# Sequential substitutions in a 73-residue minibinder against a FliN-like C-terminal domain

The target was a bacterial flagellar motor switch protein FliN-like C-terminal domain-containing protein.

Target sequence: MSSKEQKRNNPKEETGPQMQKLMEMPVTARLVLGECKLEIEEILRLGQGSMLVLDTNVKENLKLYINDEEIAKAKSVTIGDNLGAKITEISSTEKRLKDLTDLE

Starting minibinder sequence: QSIQEIANEAVDEGIDAYEEAGGKNSPEAIAIITKAKEKLEDELESGNLSDEDKKILKSAIKAVKLILVALKQ

Backbone model:
């Protein structure tokens, strides 16, 4: 049982049926390794084994997105048999919510 | 109809559309939820709202926008 339904000073204590449904909605996060710009001819010449240089420096943190909004910076790591993201910079919960809702 | 009832109905309409779409990106669900958001925005722009009613509408608009964020993933 989570502690979501505590005292008035905890926002979760005021959670009603609508808020509970909202808080349970899943979203997809994307960690972007980097980008590069290619001409159409270069795309058509890609094959197995081709290599692309991305615009992300090896020393820079990667950008983590919800939809098209950057919400954090992170490093790629290995977690068990999967790739993972270790958050390195993240804004406050309030700012992330404002940024996500203001872009719509 | 009170502002609280208008707000609750719009958020419920958004949640219902999200659930009907199975939480998936659906043009039909997006249209329904966007219309619910626009109804709230129209109410917020009307005159003679108390500060409390404005807060209610702004909170509802934020909620509907969050449903859109979840649906458009």
């Amino acid at each position: 049982m989570s502690s979501k339904e505590q005292k008035r000073n905890n926002p979760k204590e005021e959670t009603g049926p609508q808020m509970q449904k909202l808080m349970e909605m899943p979203v997809t996060a994307r960690l972007v390794l980097g980008e590069c710009k290619l001409e159409i001819e270069e795309i058509l010449r890609l094959g197995q084994g081709s290599m692309l240089v991305l615009d992300t420096n090896v020393k820079e943190n990667l950008k983590l997105y919800i939809n098209d909004e950057e919400i954090a910076k992170a490093k790629s790591v290995t977690i068990g048999d999967n790739l993972g993201a270790k958050i390195t910079e993240i804004s406050s919960t309030e700012k992330r919510l404002k940024d996500l809702t203001d872009l719509e | 109809q009170s502002i609280q009832e208008i707000a609750n109905e719009a958020v419920d309409e958004g949640i219902d559309a999200y659930e009907e779409a199975g939480g998936k990106n659906s043009p039909e669900a997006i249209a329904i939820i966007t219309k619910a958001k626009e109804k709230l925005e129209d109410e917020l722009e009307s005159g003679n709202l108390s500060d409390e009613d404005k807060k209610i509408l702004k909170s509802a608009i934020k909620a509907v926008k969050l449903i859109l964020v979840a649906l458009k993933q």

The structures and effects reported here were computed by a structure prediction model, not measured, and may not reflect real binding.

1. The first design carried p.Lys62Tyr, in helix 3 of the binder. Per the model, this substitution appeared to be neutral for binding, and the parent sequence was kept. Lys62 had made only marginal contact with target Thr101, and Tyr62 did no more. Elsewhere, the binder's Leu66 lost its contact with target Leu97, while the backbone of Gln73 gained a hydrogen bond to target Asn67. The larger aromatic ring probably found little target surface within reach.

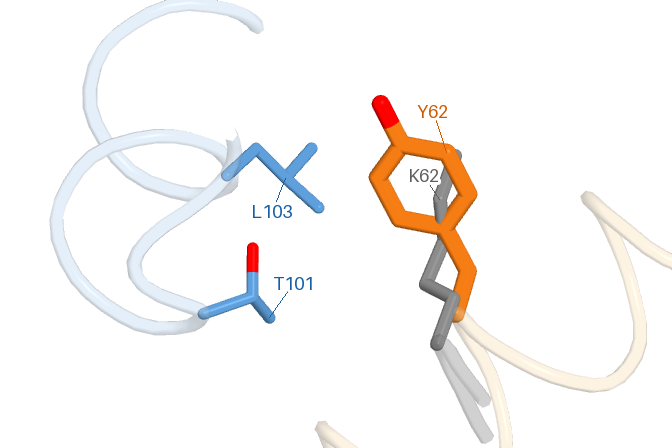
Close-up of p.Lys62Tyr, with the old side chain in gray, the new one in orange and target residues Thr101 and Leu103 in blue. Here and below, any dashes link polar atoms that lie close in one sampled model; the text goes by what most predictions agree on, which may be fewer bonds.

2. The second design carried p.Gln73Ser, at the binder's last residue, in the loop after helix 3. For this mutant, predicted target binding was enhanced, and Ser73 entered the parent sequence. Gln73 had rested against target Val27 and Thr28, with a side-chain hydrogen bond to the backbone of Thr28. Ser73 kept all of this and added hydrogen bonds from its own backbone to Thr28 and Asn67. A short polar side chain may let the chain end sit closer to this target loop.

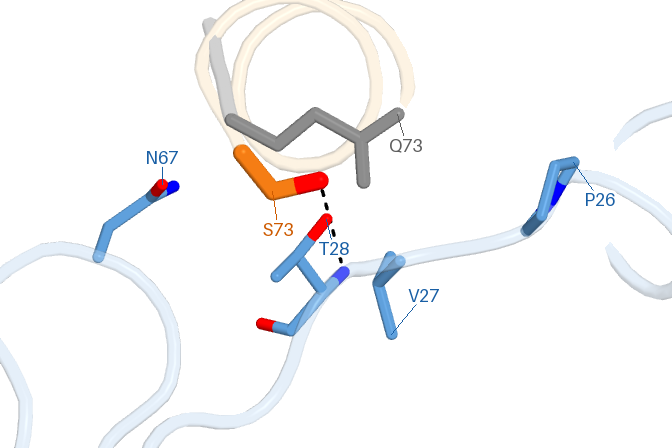
Close-up of p.Gln73Ser, with target residues Pro26, Val27, Thr28 and Asn67.

3. The third design combined p.Lys72Arg, near the end of helix 3, with p.Ser73Gln, which restored the original terminal residue. In our reading, the pair was a predicted loss for binding, and neither substitution was kept. Arg72 touched target Asn67 only lightly and lost Lys72's slight contact with Glu104. Gln73 bonded to the backbones of Pro26 and Thr28 but gave up both backbone hydrogen bonds made by Ser73, as well as its contact with the Thr28 side chain. The longer glutamine probably suited the loop less well, although this design alone could not separate the two changes.

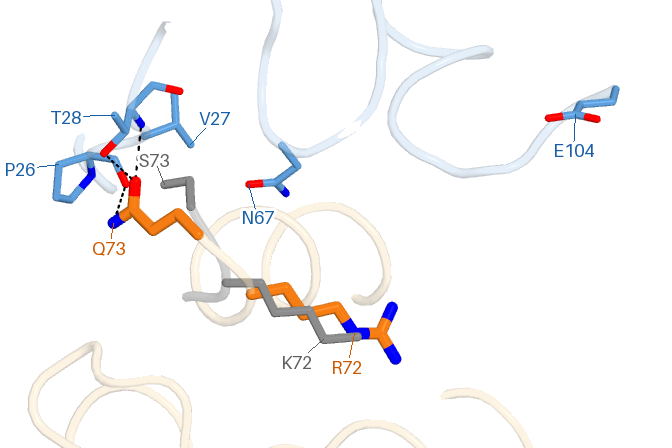
Close-up of p.Lys72Arg + p.Ser73Gln, with target residues Pro26, Val27, Thr28, Asn67 and Glu104.

4. The fourth design combined p.Val11Leu, in helix 1, with p.Ser73Gln. Per the model, the pair appeared to compromise binding, and the parent sequence stood. Leu11 kept Val11's contact with target Gln18, but the binder's Ile67 lost its contact with target Leu22. Gln73 still hydrogen-bonded to Thr28, and its backbone still bonded to Asn67, so the loss of hydrogen bonds did not fully explain the result. The effect of Leu11 could not be isolated.

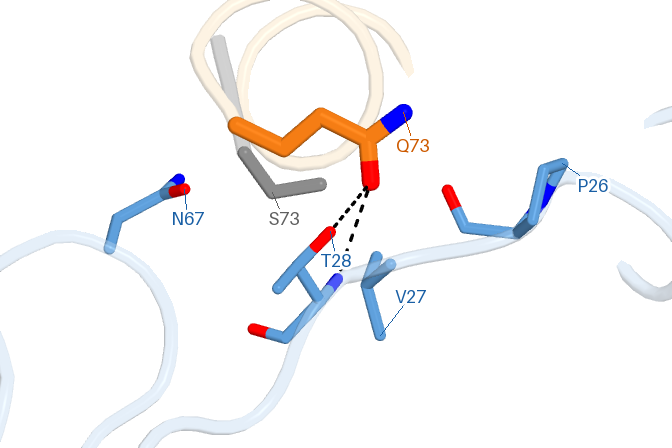
Close-up of p.Ser73Gln, from the design that also carried p.Val11Leu, with target residues Pro26, Val27, Thr28 and Asn67.

5. The fifth design combined p.Lys62Arg, in helix 3, with p.Ser73Gln. For this double mutant, predicted target binding was diminished, and the parent sequence was unchanged. Arg62 formed a salt bridge with target Glu94, where Lys62 had made only slight contact with Thr101. Gln73 kept its contacts with Val27 and Thr28 but lost the backbone hydrogen bonds of Ser73 to Thr28 and Asn67. The new charge pair, at the surface, apparently did not make up for the cost of the other change.

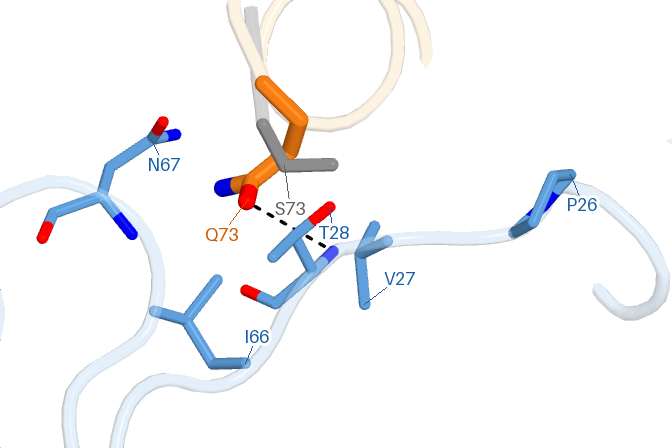
Close-up of p.Ser73Gln, from the design that also carried p.Lys62Arg, with target residues Pro26, Val27, Thr28, Ile66 and Asn67.

6. The sixth design carried p.Lys72Arg alone. In our reading, it was a predicted non-event for binding, and Lys72 stayed in the parent sequence. Lys72 had only grazed target Asn67 and Glu104, and Arg72 only grazed Asn67. Both side chains are long and positively charged, which probably explains the small effect. The result also suggested that the loss in the third design came mainly from Gln73.

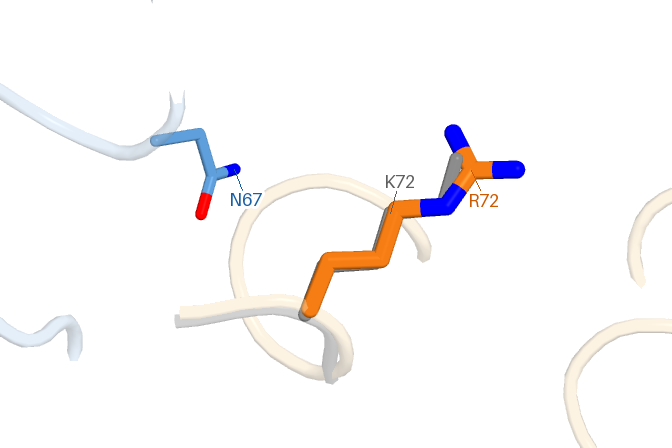
Close-up of p.Lys72Arg, with the old binder laid onto the new pose and target residue Asn67.

7. The seventh design combined p.Glu19Ala, in helix 1, with p.Lys65Glu and p.Leu68His, both in helix 3. Per the model, the set appeared to compromise binding severely, and none of it was kept. Glu19 had formed a salt bridge with target Lys21, whereas Ala19 made no steady contact. Glu65 still lay against target Thr101 but lost the hydrogen bond from Lys65 to that residue's backbone. Neither Leu68 nor His68 had a steady partner. Alanine is probably too small to replace what Glu19 did, but the three effects could not be separated.

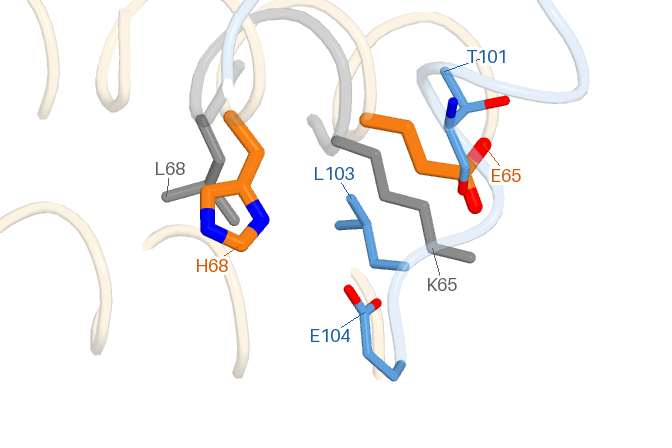
Close-up of p.Lys65Glu + p.Leu68His, from the design that also carried p.Glu19Ala, with target residues Thr101, Leu103 and Glu104.

8. The eighth design combined p.Leu68Met and p.Val69Ser, neighbors in helix 3. For this double mutant, predicted target binding was strongly diminished, and the parent sequence stood. Val69 had lain against target Leu100 while its backbone bonded to Asn67. Ser69 bonded to Asn67 through its side chain but lost Leu100. The whole binder shifted: Lys65 lost Thr101 and Leu66 lost Leu97, while Ser59 and Lys62 found new polar partners. Serine is smaller and more polar than valine, a likely poor match for Leu100. Position 68 made no steady contact either way.

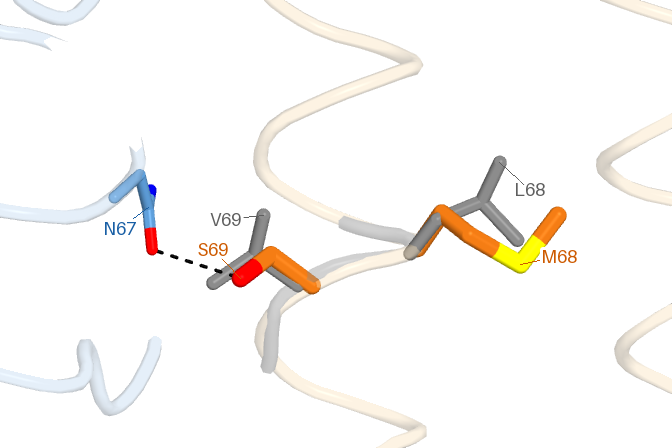
Close-up of p.Leu68Met + p.Val69Ser, with the old binder laid onto the new pose and target residue Asn67.

9. The ninth design carried p.Ile67Met, in helix 3. In our reading, it was a large predicted loss for binding, and Ile67 was kept. Ile67 had sat against target Leu22 and Met25. With Met67 the model could not place the binder with confidence, so no new contacts could be compared. Both side chains are hydrophobic, so the compact, branched shape of isoleucine may matter here.

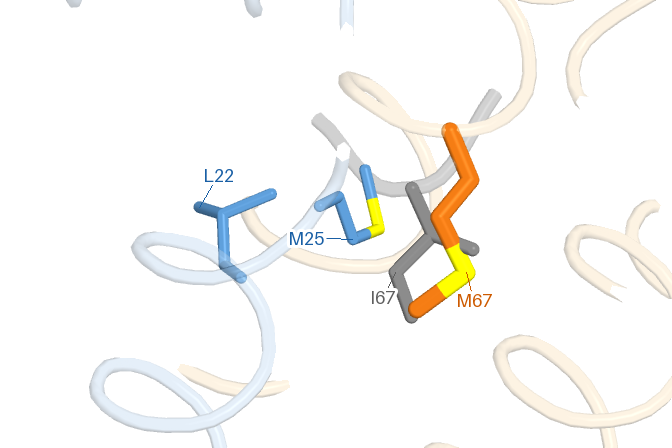
Close-up of p.Ile67Met, with target residues Leu22 and Met25.

10. The tenth design combined p.Asp12Glu, in helix 1, with p.Ser59Glu and p.Val69Pro, both in helix 3. Per the model, the set appeared to compromise binding severely, and the parent sequence was unchanged. Asp12 had touched and hydrogen-bonded to target Gln18, Ser59 had no steady contact, and Val69 had joined Asn67 through its backbone and Leu100 through its side chain. The model gave no dependable placement for the mutant. Proline commonly disrupts helices and is the likeliest cause, though the other two changes were not tested apart from it.

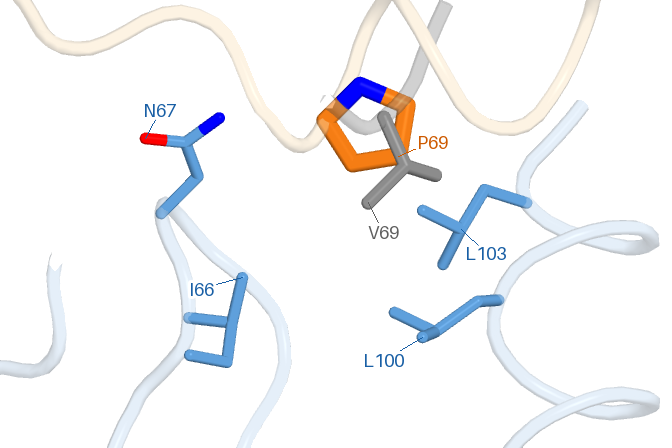
Close-up of p.Val69Pro, from the design that also carried p.Asp12Glu and p.Ser59Glu, with target residues Ile66, Asn67, Leu100 and Leu103.

11. The eleventh design combined p.Val11Phe, in helix 1, with p.Ala63Tyr and p.Lys72Arg, both in helix 3. For this triple mutant, predicted target binding was enhanced, and all three substitutions entered the parent sequence. Val11 had reached only target Gln18, whereas Phe11 also met Met19 and Leu22. Ala63 had just grazed Leu22, whereas Tyr63 lay against both Met19 and Leu22. The binder shifted, losing the Asn8 backbone bond to Gln18 and the contact between Ile67 and Leu22. Larger aromatic side chains probably covered more of this hydrophobic patch. Arg72 had been neutral alone, but Phe11 and Tyr63 could not be ranked against each other.

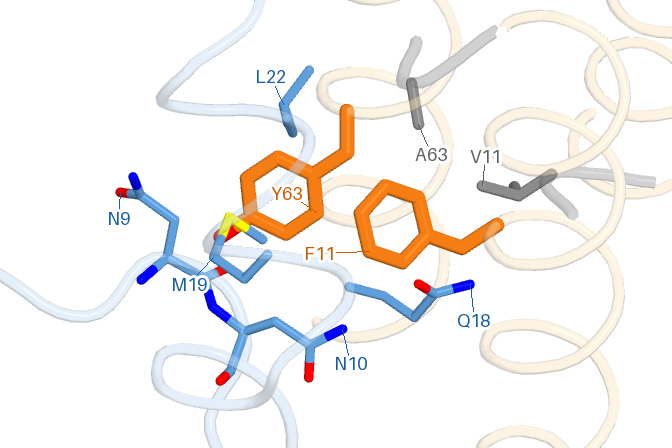
Close-up of p.Val11Phe + p.Ala63Tyr, from the design that also carried p.Lys72Arg, with target residues Asn9, Asn10, Gln18, Met19 and Leu22.

12. The twelfth design combined p.Gly14Ala and p.Glu19Trp, both in helix 1. In our reading, the pair was a predicted gain for binding, and both substitutions entered the parent sequence. Glu19 had held target Lys21 by a salt bridge. Trp19 gave that up, but its side chain bonded to the backbone of Lys21 and covered Glu24 and Met25. Position 14 made no steady contact before or after. Elsewhere, Lys37 and Arg72 both engaged target Glu104, while Lys65 lost its bond to Thr101 and Leu66 lost Leu22. The broad tryptophan side chain probably helped by covering more surface, though a contribution from Ala14 could not be excluded.

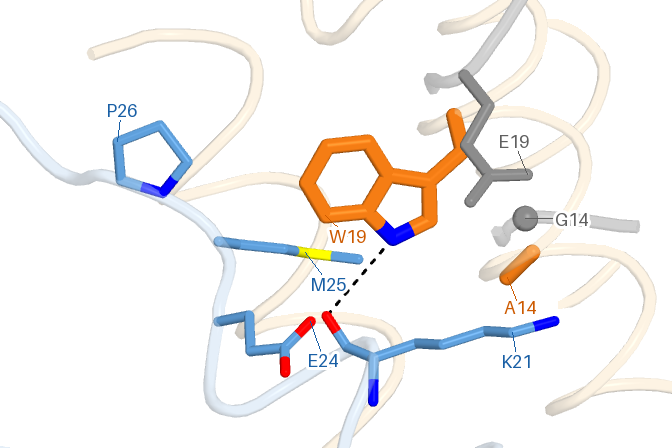
Close-up of p.Gly14Ala + p.Glu19Trp, with target residues Lys21, Glu24, Met25 and Pro26.

13. The thirteenth design carried p.Lys65Met, in helix 3. Per the model, it appeared to compromise binding, and Lys65 was kept. Lys65 had lain against target Thr101 and Glu104, and Met65 kept only Thr101. The contacts of Lys37, Leu68 and Arg72 with Glu104 also disappeared. Methionine has no positive charge to offer the acidic Glu104, a likely part of the loss.

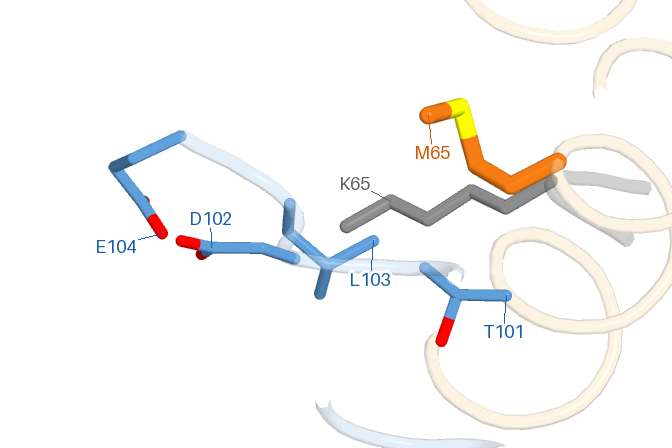
Close-up of p.Lys65Met, with target residues Thr101, Asp102, Leu103 and Glu104.

14. The fourteenth design carried p.Asp12Asn, in helix 1. For this mutant, predicted target binding was preserved, and Asp12 stayed in the parent sequence. Asp12 had touched and hydrogen-bonded to target Gln18, and Asn12 did the same. The two side chains are nearly equal in size, and Gln18 is uncharged, so the negative charge was probably not needed.

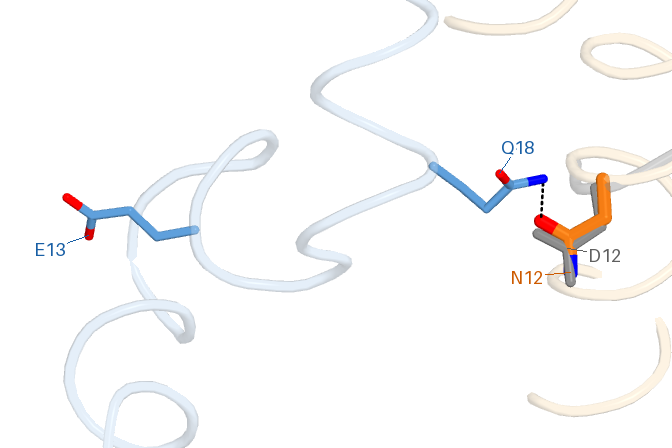
Close-up of p.Asp12Asn, with target residues Glu13 and Gln18.

15. The fifteenth design carried p.Asp16Tyr, in helix 1. In our reading, it was a large predicted loss for binding, and Asp16 was kept. Asp16 had only brushed target Gln18 and Lys21, and Tyr16 had no steady contact. Phe11 lost Met19, Asp12 lost its packing against Gln18, and Trp19 lost its bond to Lys21, while Lys65 and Leu66 regained contacts with Thr101 and Leu22. Removing a negative charge near Lys21 may have contributed, but such light contacts did not account for so large a drop.

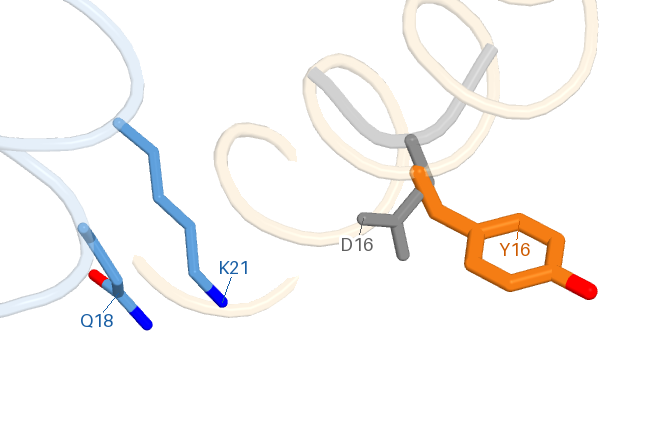
Close-up of p.Asp16Tyr, with target residues Gln18 and Lys21.

16. The sixteenth design combined p.Glu52Ala and p.Ser59Arg, both in helix 3. Per the model, the pair appeared to compromise binding, and the parent sequence stood. Position 52 had no steady contact before or after. Ser59 had lightly touched target Glu14, but Arg59 made no steady contact, despite its opposite charge. Phe11 lost Met19 and Asp12 lost Gln18, while Asn8, Tyr63 and Lys65 gained contacts. These mixed changes did not clearly explain the result.

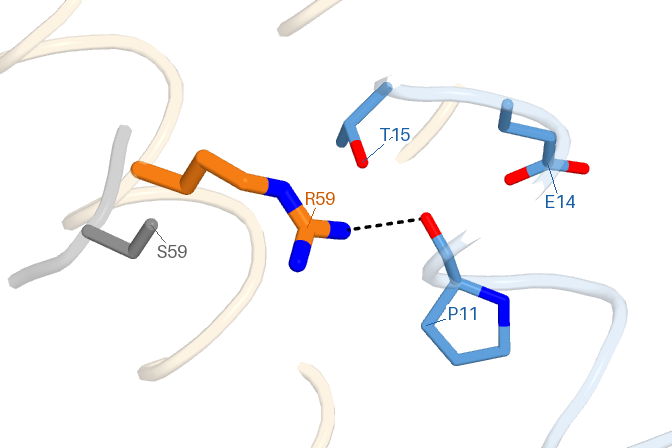
Close-up of p.Ser59Arg, from the design that also carried p.Glu52Ala, with target residues Pro11, Glu14 and Thr15.

17. The seventeenth design combined p.Ile15Met and p.Asp16Asn, neighbors in helix 1. For this double mutant, predicted target binding was strongly diminished, and neither substitution was kept. Ile15 had sat against target Gln18, Lys21 and Leu22, whereas Met15 met only Met25. Asn16 lost the light contacts of Asp16. The binder shifted, and Phe11 and Asp12 lost contacts with Met19 and Gln18, despite new polar contacts from Asn8 and Lys37. The flexible methionine probably filled Ile15's place poorly, but the share due to Asn16 remained unknown.

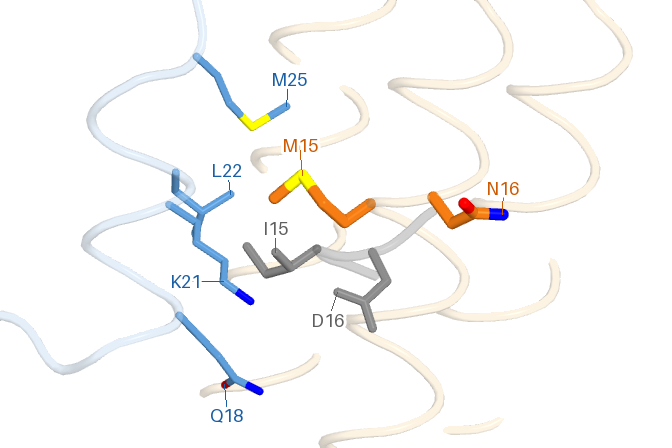
Close-up of p.Ile15Met + p.Asp16Asn, with target residues Gln18, Lys21, Leu22 and Met25.

The best design overall was the twelfth, which was predicted to bind far better than the starting sequence. It carried p.Val11Phe + p.Gly14Ala + p.Glu19Trp + p.Ala63Tyr + p.Lys72Arg + p.Gln73Ser.

Final minibinder sequence: QSIQEIANEAFDEAIDAYWEAGGKNSPEAIAIITKAKEKLEDELESGNLSDEDKKILKSAIKYVKLILVALRS

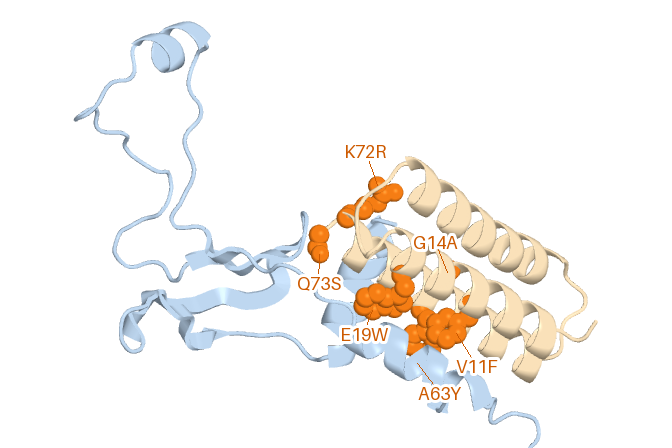
The whole final complex, with the target in pale blue, the binder in pale orange and the side chains that differ from the start as orange spheres.

Taken together, the predictions favored a binder that covers the target's hydrophobic patch, Met19, Leu22 and Met25, from two helices. Large aromatic side chains were favored at binder positions 11 and 63, though they were tested only together, and at 19, where tryptophan arrived alongside Ala14. Isoleucine was favored at 67, where methionine alone was costly, and probably at 15, where methionine came with a second change. Valine was favored at 69, facing Leu100; serine and proline there both accompanied large losses, though never alone.

Around the patch, the predictions favored polar and charged side chains matched to their neighbors. Lysine suited position 65, near Thr101 and the acidic Glu104. Either lysine or arginine served at 72, and either aspartate or asparagine at 12, beside Gln18. Aspartate was best kept at 16, although its light contacts do not show why. At the chain end, serine was favored over glutamine beside Val27, Thr28 and Asn67.

The predictions advised against proline within helix 3, loss of the positive charge at 65, and reliance on a new surface charge to offset a poorer fit elsewhere. Tyr18, Leu66 and Ala70 also touched the target in the final model, but they were never varied, so their preferences remain open.